# Substitutions in a minibinder against a (+)-neomenthol dehydrogenase-like protein

The target was a (+)-neomenthol dehydrogenase-like protein from fabids.

Target sequence: MAREPTILAPKRYAVVTGANKGIGYEICRQLASNGILVVLTARDEKRGLDAVQKLKDSGISDDLVVYHQLDVVDPDSIVSLAEFVKNNFGKLDILVNNAGIGGVALEAEAFQRAFEQSGDFPSGDQVWAEIGTQNYEMAEQCVKTNYYGARGMAEALAPLLQLSDSPRIVNVTSVLGLLKNIPNEWAKGIVG

Starting binder: SLRWVEAVYVNKDGNVFIVIYMARDEKDARREAKEVVKALAKIYGNGRLTPEDFTLEVEILPS

Predicted starting complex, target first:
Amino acid sequence: MAREPTILAPKRYAVVTGANKGIGYEICRQLASNGILVVLTARDEKRGLDAVQKLKDSGISDDLVVYHQLDVVDPDSIVSLAEFVKNNFGKLDILVNNAGIGGVALEAEAFQRAFEQSGDFPSGDQVWAEIGTQNYEMAEQCVKTNYYGARGMAEALAPLLQLSDSPRIVNVTSVLGLLKNIPNEWAKGIVG
Amino acid sequence: SLRWVEAVYVNKDGNVFIVIYMARDEKDARREAKEVVKALAKIYGNGRLTPEDFTLEVEILPS
Repeated sequence: MAREPTILAPKRYAVVTGANKGIGYEICRQLASNGILVVLTARDEKRGLDAVQKLKDSGISDDLVVYHQLDVVDPDSIVSLAEFVKNNFGKLDILVNNAGIGGVALEAEAFQRAFEQSGDFPSGDQVWAEIGTQNYEMAEQCVKTNYYGARGMAEALAPLLQLSDSPRIVNVTSVLGLLKNIPNEWAKGIVG
Repeated sequence: SLRWVEAVYVNKDGNVFIVIYMARDEKDARREAKEVVKALAKIYGNGRLTPEDFTLEVEILPS
């Protein structure tokens, strides 16, 4: 009898922030449907557990999704999640930073107008100009909150991501978060 | 030797995805970025979006 094939691919583990609804929830569903064990995180435990149950009711295997509490702007919450991942999985393969606060529609409209004016990928200055003065403070606050939450997560989980043979960080964000040049310094911290 | 890469995707709905991964050189980085956009279209489009609905920019980060 031939040796049993190595059909058990190494398990891959993912953390998705802000995952109890919307895009984050759908990302969890897609990852789990592809055999990745997903830690679905949310600030509110009840909403998070409800989302996990909804995934299971939709046909996701019980052993491919688990809830863990997370508030991406709370360092102790981030440490608790990182310890959970370390103790239960020993590594992390995928981090999806989806938690944040709104402003996406305003930024998308400004980006589209700037893109139409230039015919090319706009600069941050061009997008900020389209946002206008009365929306600037809200957009800036959204970018800062989303940036620091994503940065804190990436920094805390970097040791575990470095144990993966193919680590991936996905930041689901807005145009203004992109154009602040934040990911470059952030990626250097992960490597370092 | 592997280098860190940043690929930025903006879809026609205004969603932005910043994907950070490792590649050997620019050629490999761009090949991987094209594979990633197919996955993003599948995940977020659910049949509604194609890779052509995304604007893509790739940068190899300083080592």

Every structure and binding outcome here came from computation, not measurement.

## Step 1: V19W

In the starting binder, the first template, V19 on strand 2 rested against target R168 and V170. V19W was flagged for a predicted loss of affinity. The variant could not be placed reliably, perhaps because tryptophan was too bulky for the site.

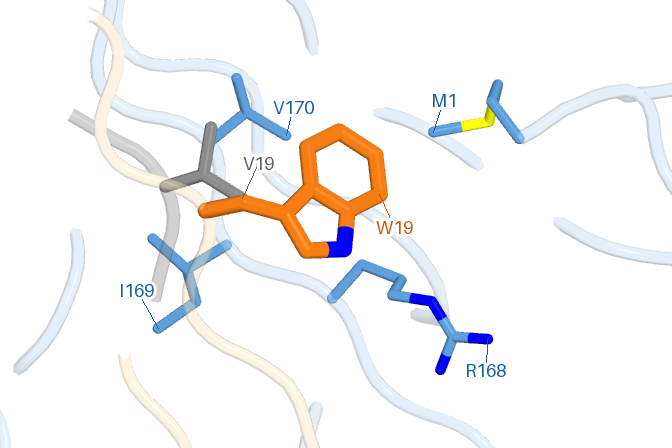
V19W near target M1, R168, I169 and V170, with the old side chain gray, the new one orange and target residues blue. These views use one predicted model apiece and draw its polar contacts as dashes; only those that persist from model to model count as bonds in the text.

## Step 2: V16F and L61S

Binder V16, on strand 2, made a backbone hydrogen bond with target T173 and contacted T173, S174, V175 and L178. Binder loop residue L61 grazed target N184 and A187. What the pair did was reduce predicted binding. No dependable pose emerged, and neither substitution could be singled out.

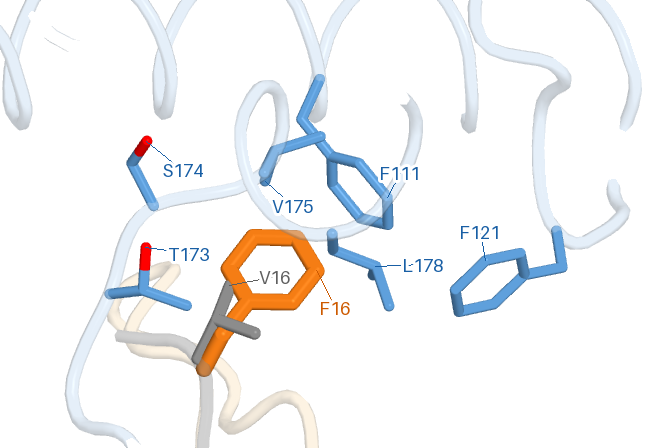
V16F, overlaid on the template's pose, with target F111, F121, T173, S174, V175 and L178.

## Step 3: F17W

Binder F17, on strand 2, lay against target V172. The F17W variant was predicted to bind worse. Its placement was uncertain; the larger ring may not have fitted where phenylalanine did.

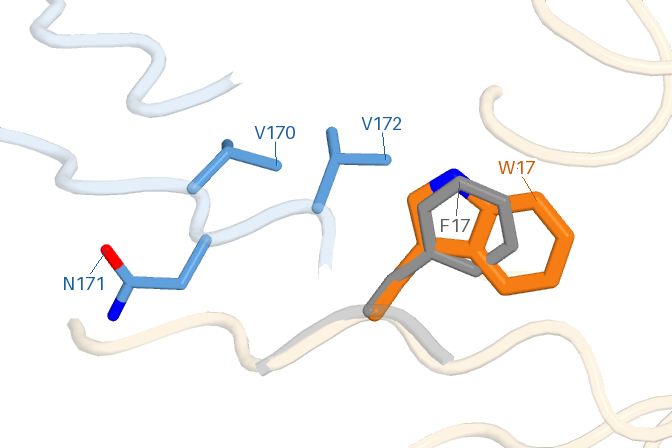
F17W, overlaid on the template's pose, with target V170, N171 and V172.

## Step 4: E6K

Binder E6, on strand 1, only brushed target N184. The prediction for E6K pointed to weaker affinity. The complex was not modelled with confidence, and so faint an original contact did not explain the cost of reversing the charge.

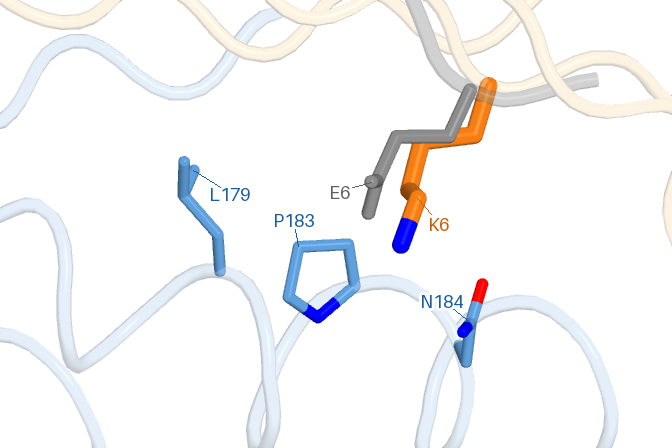
E6K with target L179, P183 and N184.

## Step 5: E6K and V16I

The same charge reversal near target N184 was combined with isoleucine at binder V16, which contacted target T173 to V175 and L178. Together they reduced predicted binding. There was no reliable pose, and since E6K had already hurt alone, the part played by V16I was unclear.

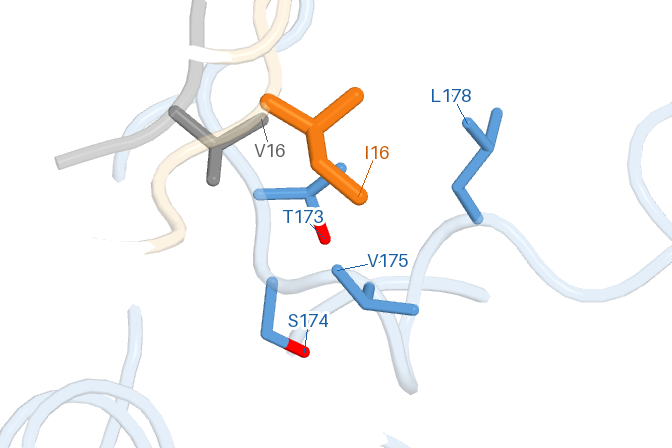
V16I with target T173, S174, V175 and L178.

## Step 6: I20Y

Binder I20, on strand 2, shared a backbone hydrogen bond with target I169 and leaned on W186. The I20Y variant was predicted to bind better and became the template. Tyrosine kept the bond and lay against target I169, W186 and A187. Its broad ring probably covered this nonpolar patch more fully.

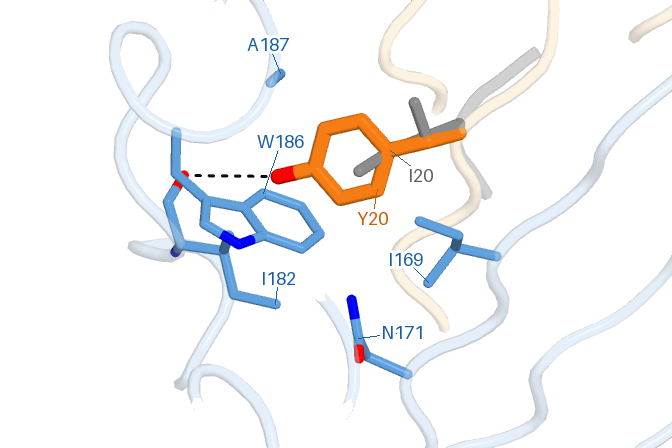
I20Y with target I169, N171, I182, W186 and A187.

## Step 7: V16L and E32N

In this template, binder V16 contacted target T173 and bonded to its backbone, while binder E32, on helix 1, formed a salt bridge with target R168. V16L with E32N was flagged for a large predicted affinity loss. No trustworthy pose resulted. Neutral asparagine cannot form a salt bridge, and leucine may have crowded its site, but the effects were not separated.

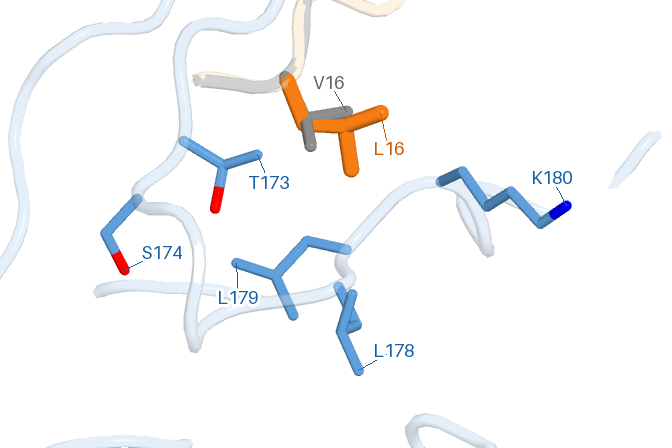
V16L, overlaid on the template's pose, with target T173, S174, L178, L179 and K180.

## Step 8: N15M

Binder N15, on strand 2, scarcely reached target T173. What N15M did was boost predicted binding, and it joined I20Y in the template. Methionine settled against target I23 and V104, and binder G14 gained a backbone hydrogen bond with target V175. The longer, nonpolar side chain probably reached hydrophobic surface that asparagine could not use, steadying this end of the strand.

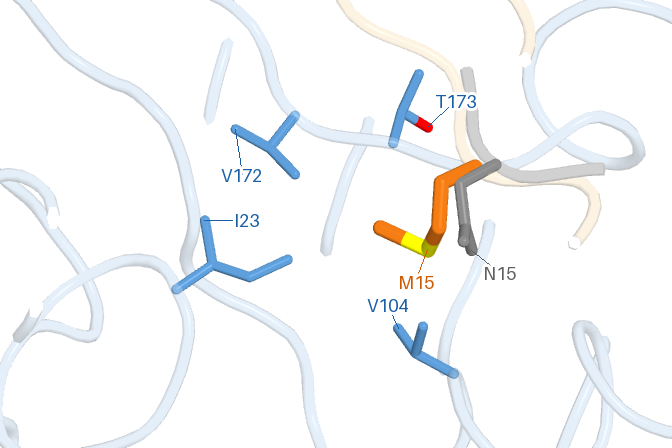
N15M with target I23, V104, V172 and T173, the old binder overlaid on the new pose.

## Step 9: V16F

Phenylalanine alone now replaced binder V16, which lay against target T173 to V175 and L178. The V16F variant was predicted to bind worse. F16 kept those contacts and the backbone bond, and binder Y44 gained contact with target I27 and V172. However, binder G14 lost its bond to target V175, and binder I43 left target E26. Accommodating the ring may have disturbed the neighboring strand pairing.

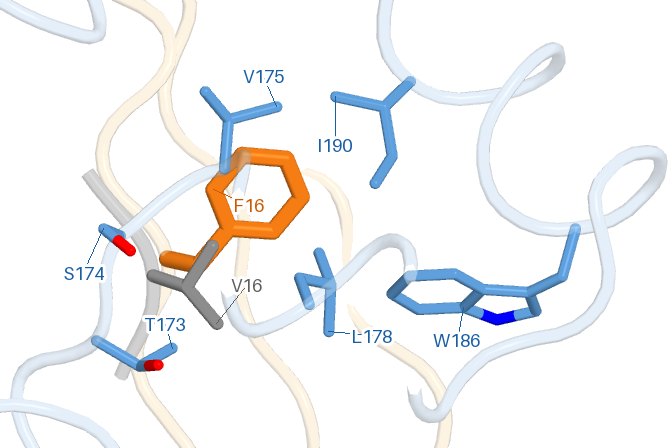
V16F with target T173, S174, V175, L178, W186 and I190.

## Step 10: V8L

Binder V8, on strand 1, made glancing contact with target L178. V8L drew a flag for lower computed affinity. Leucine met L178 more fully, but the bond from binder G14 to target V175 disappeared, as did the contact of binder I43 with target E26. The local gain apparently came at the expense of the wider fit.

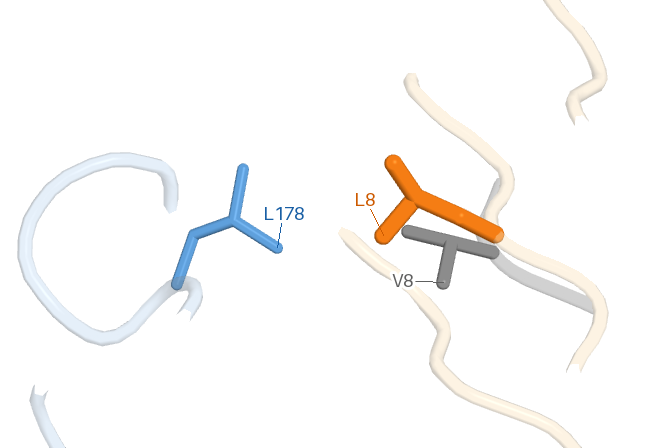
V8L with target L178.

## Step 11: E32L

Binder E32 paired its negative charge with target R168. Replacing it with leucine reduced predicted binding. L32 had no consistent contact with the target, and binder I43 lost target E26. This single substitution suggested that the salt bridge was worth keeping.

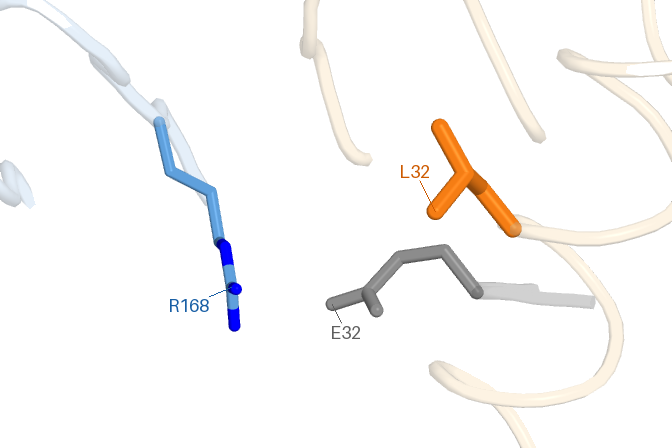
E32L with target R168.

## Step 12: I18V and V19A

On strand 2, binder I18 made a backbone hydrogen bond with target N171, and binder V19 contacted target R168 and V170. The doubly trimmed variant was predicted to bind far worse. V18 kept the bond, but A19 only skimmed target I169 and V170. Lost packing at position 19 was a plausible cause, although I18V could also have contributed.

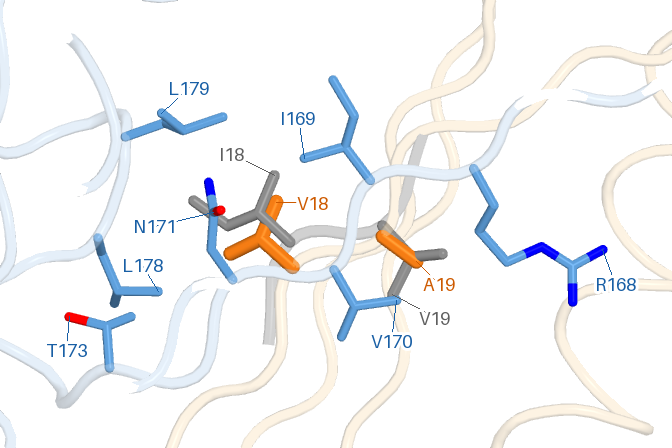
I18V and V19A with target R168 to N171, T173, L178 and L179.

## Step 13: E6D and D13N

Binder E6 lightly touched target N184, and binder loop residue D13 grazed target A108 and F111. The pair was flagged for a large drop in predicted affinity. Neither new residue held a steady target contact, and binder V16 lost target L178. These modest changes did not readily explain the size of the drop.

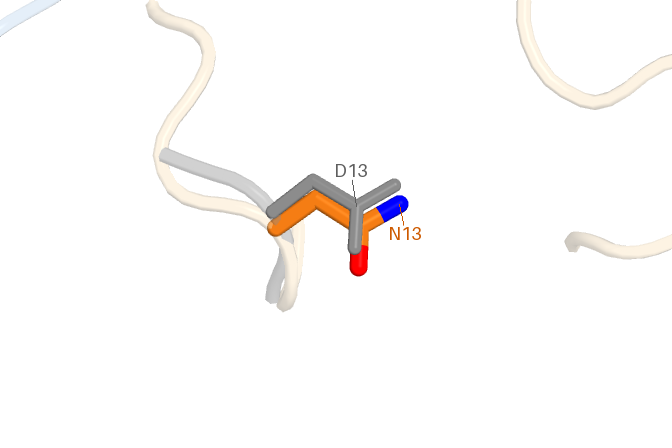
D13N, the old binder overlaid on the new pose, with no target residue close enough to draw.

## Step 14: Y21D

Binder Y21, on strand 2, made marginal contact with target P167 and R168. What Y21D did was sharply reduce predicted binding. The variant had no reliable placement. Aspartate generally suits strands poorly, and losing the ring may have weakened the binder's own fold.

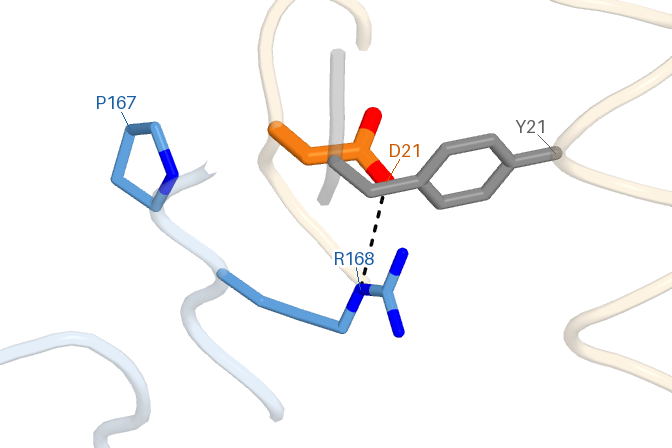
Y21D with target P167 and R168.

## Step 15: V16I

V16I, this time alone, added one carbon where the binder met target T173 to V175 and L178. The variant was predicted to bind far worse. The local contacts survived, but the pose shifted: binder V10 lost target F121, binder M15 lost target V104, and binder G14 lost its bond to target V175. As with phenylalanine, the site seemed to have little room beyond valine.

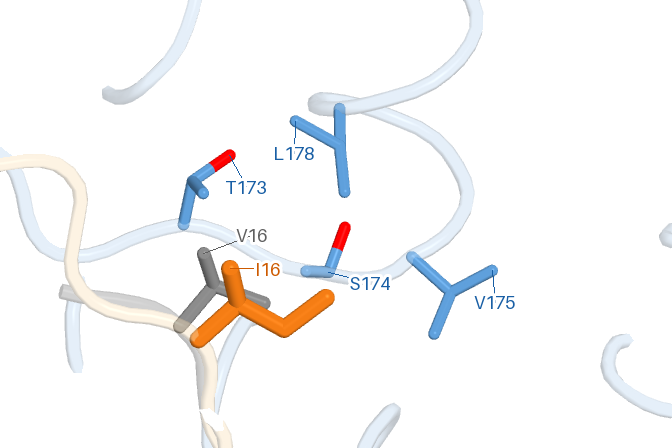
V16I with target T173, S174, V175 and L178.

## Step 16: V10T and V16Y

Binder V10, on strand 1, rested on target F121, while binder V16 sat against target T173 to V175 and L178. V10T with V16Y was flagged for a steep predicted affinity loss. No pose could be trusted. Tyrosine may have overfilled its site, and threonine's hydroxyl may have suited F121 poorly; either or both could have been responsible.

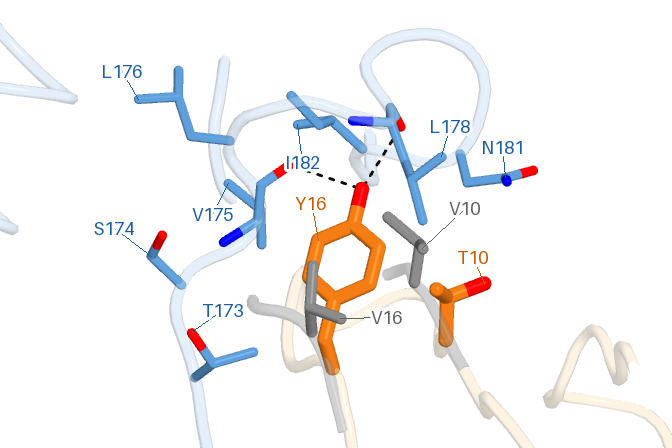
V16Y and V10T with target T173 to L176, L178, N181 and I182.

## Step 17: N11A and V36I

Binder N11, on strand 1, brushed target F111, and binder V36, on helix 1, just reached target R168. What this pair did was boost predicted binding, and both substitutions entered the template. A11 grazed target F121, while I36 pressed against R168. Isoleucine's extra carbon may have supported the arginine's nonpolar stem, but neither substitution was tested alone.

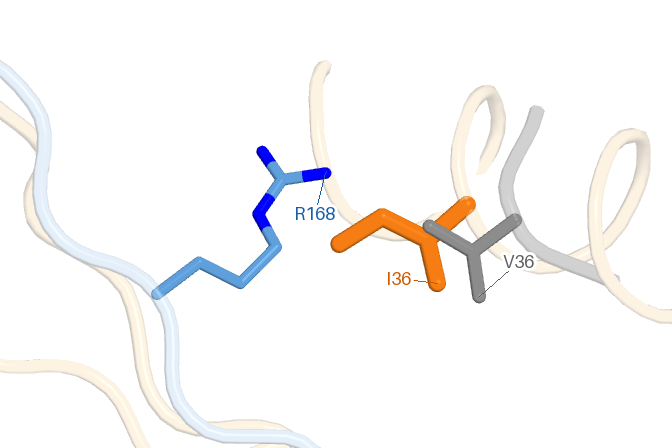
V36I with target R168.

## The resulting design

The best design carried N11A, N15M, I20Y and V36I. It had a confidently modelled interface and was predicted to bind far better than the start.

Final binder: SLRWVEAVYVAKDGMVFIVYYMARDEKDARREAKEIVKALAKIYGNGRLTPEDFTLEVEILPS

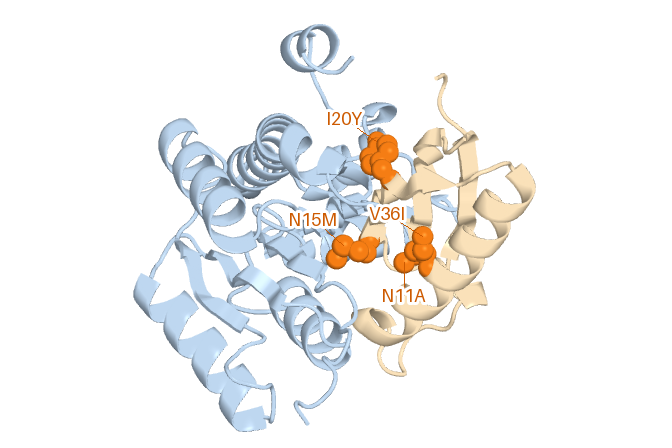
The final complex, with the target pale blue, the binder pale orange and side chains that differ from the start as orange spheres.

## What this target wants from a binder

The predictions favored a binder strand paired with the target, the backbones of binder G14, V16, I18 and Y20 bonding to target V175, T173, N171 and I169, respectively. Along that strand they preferred a long nonpolar methionine at 15, finally against target I101 and V104, compact valines at 16 and 19, phenylalanine at 17 and tyrosine at 20.

Around the strand, they favored acidic binder E32 beside target R168, which binder I36 also contacted. Binder W4 and M22 covered target P167, binder V10 met target F121, and binder I43 and Y44 lay against the target helix spanning I23 to Q30.

The predictions argued against enlarging binder V8 or V16, placing tryptophan at 17 or 19, removing the salt bridge, trimming 18 and 19 together, or introducing lysine at 6 or aspartate at 21. Added bulk was favored only where it made new contacts while preserving the strand pairing.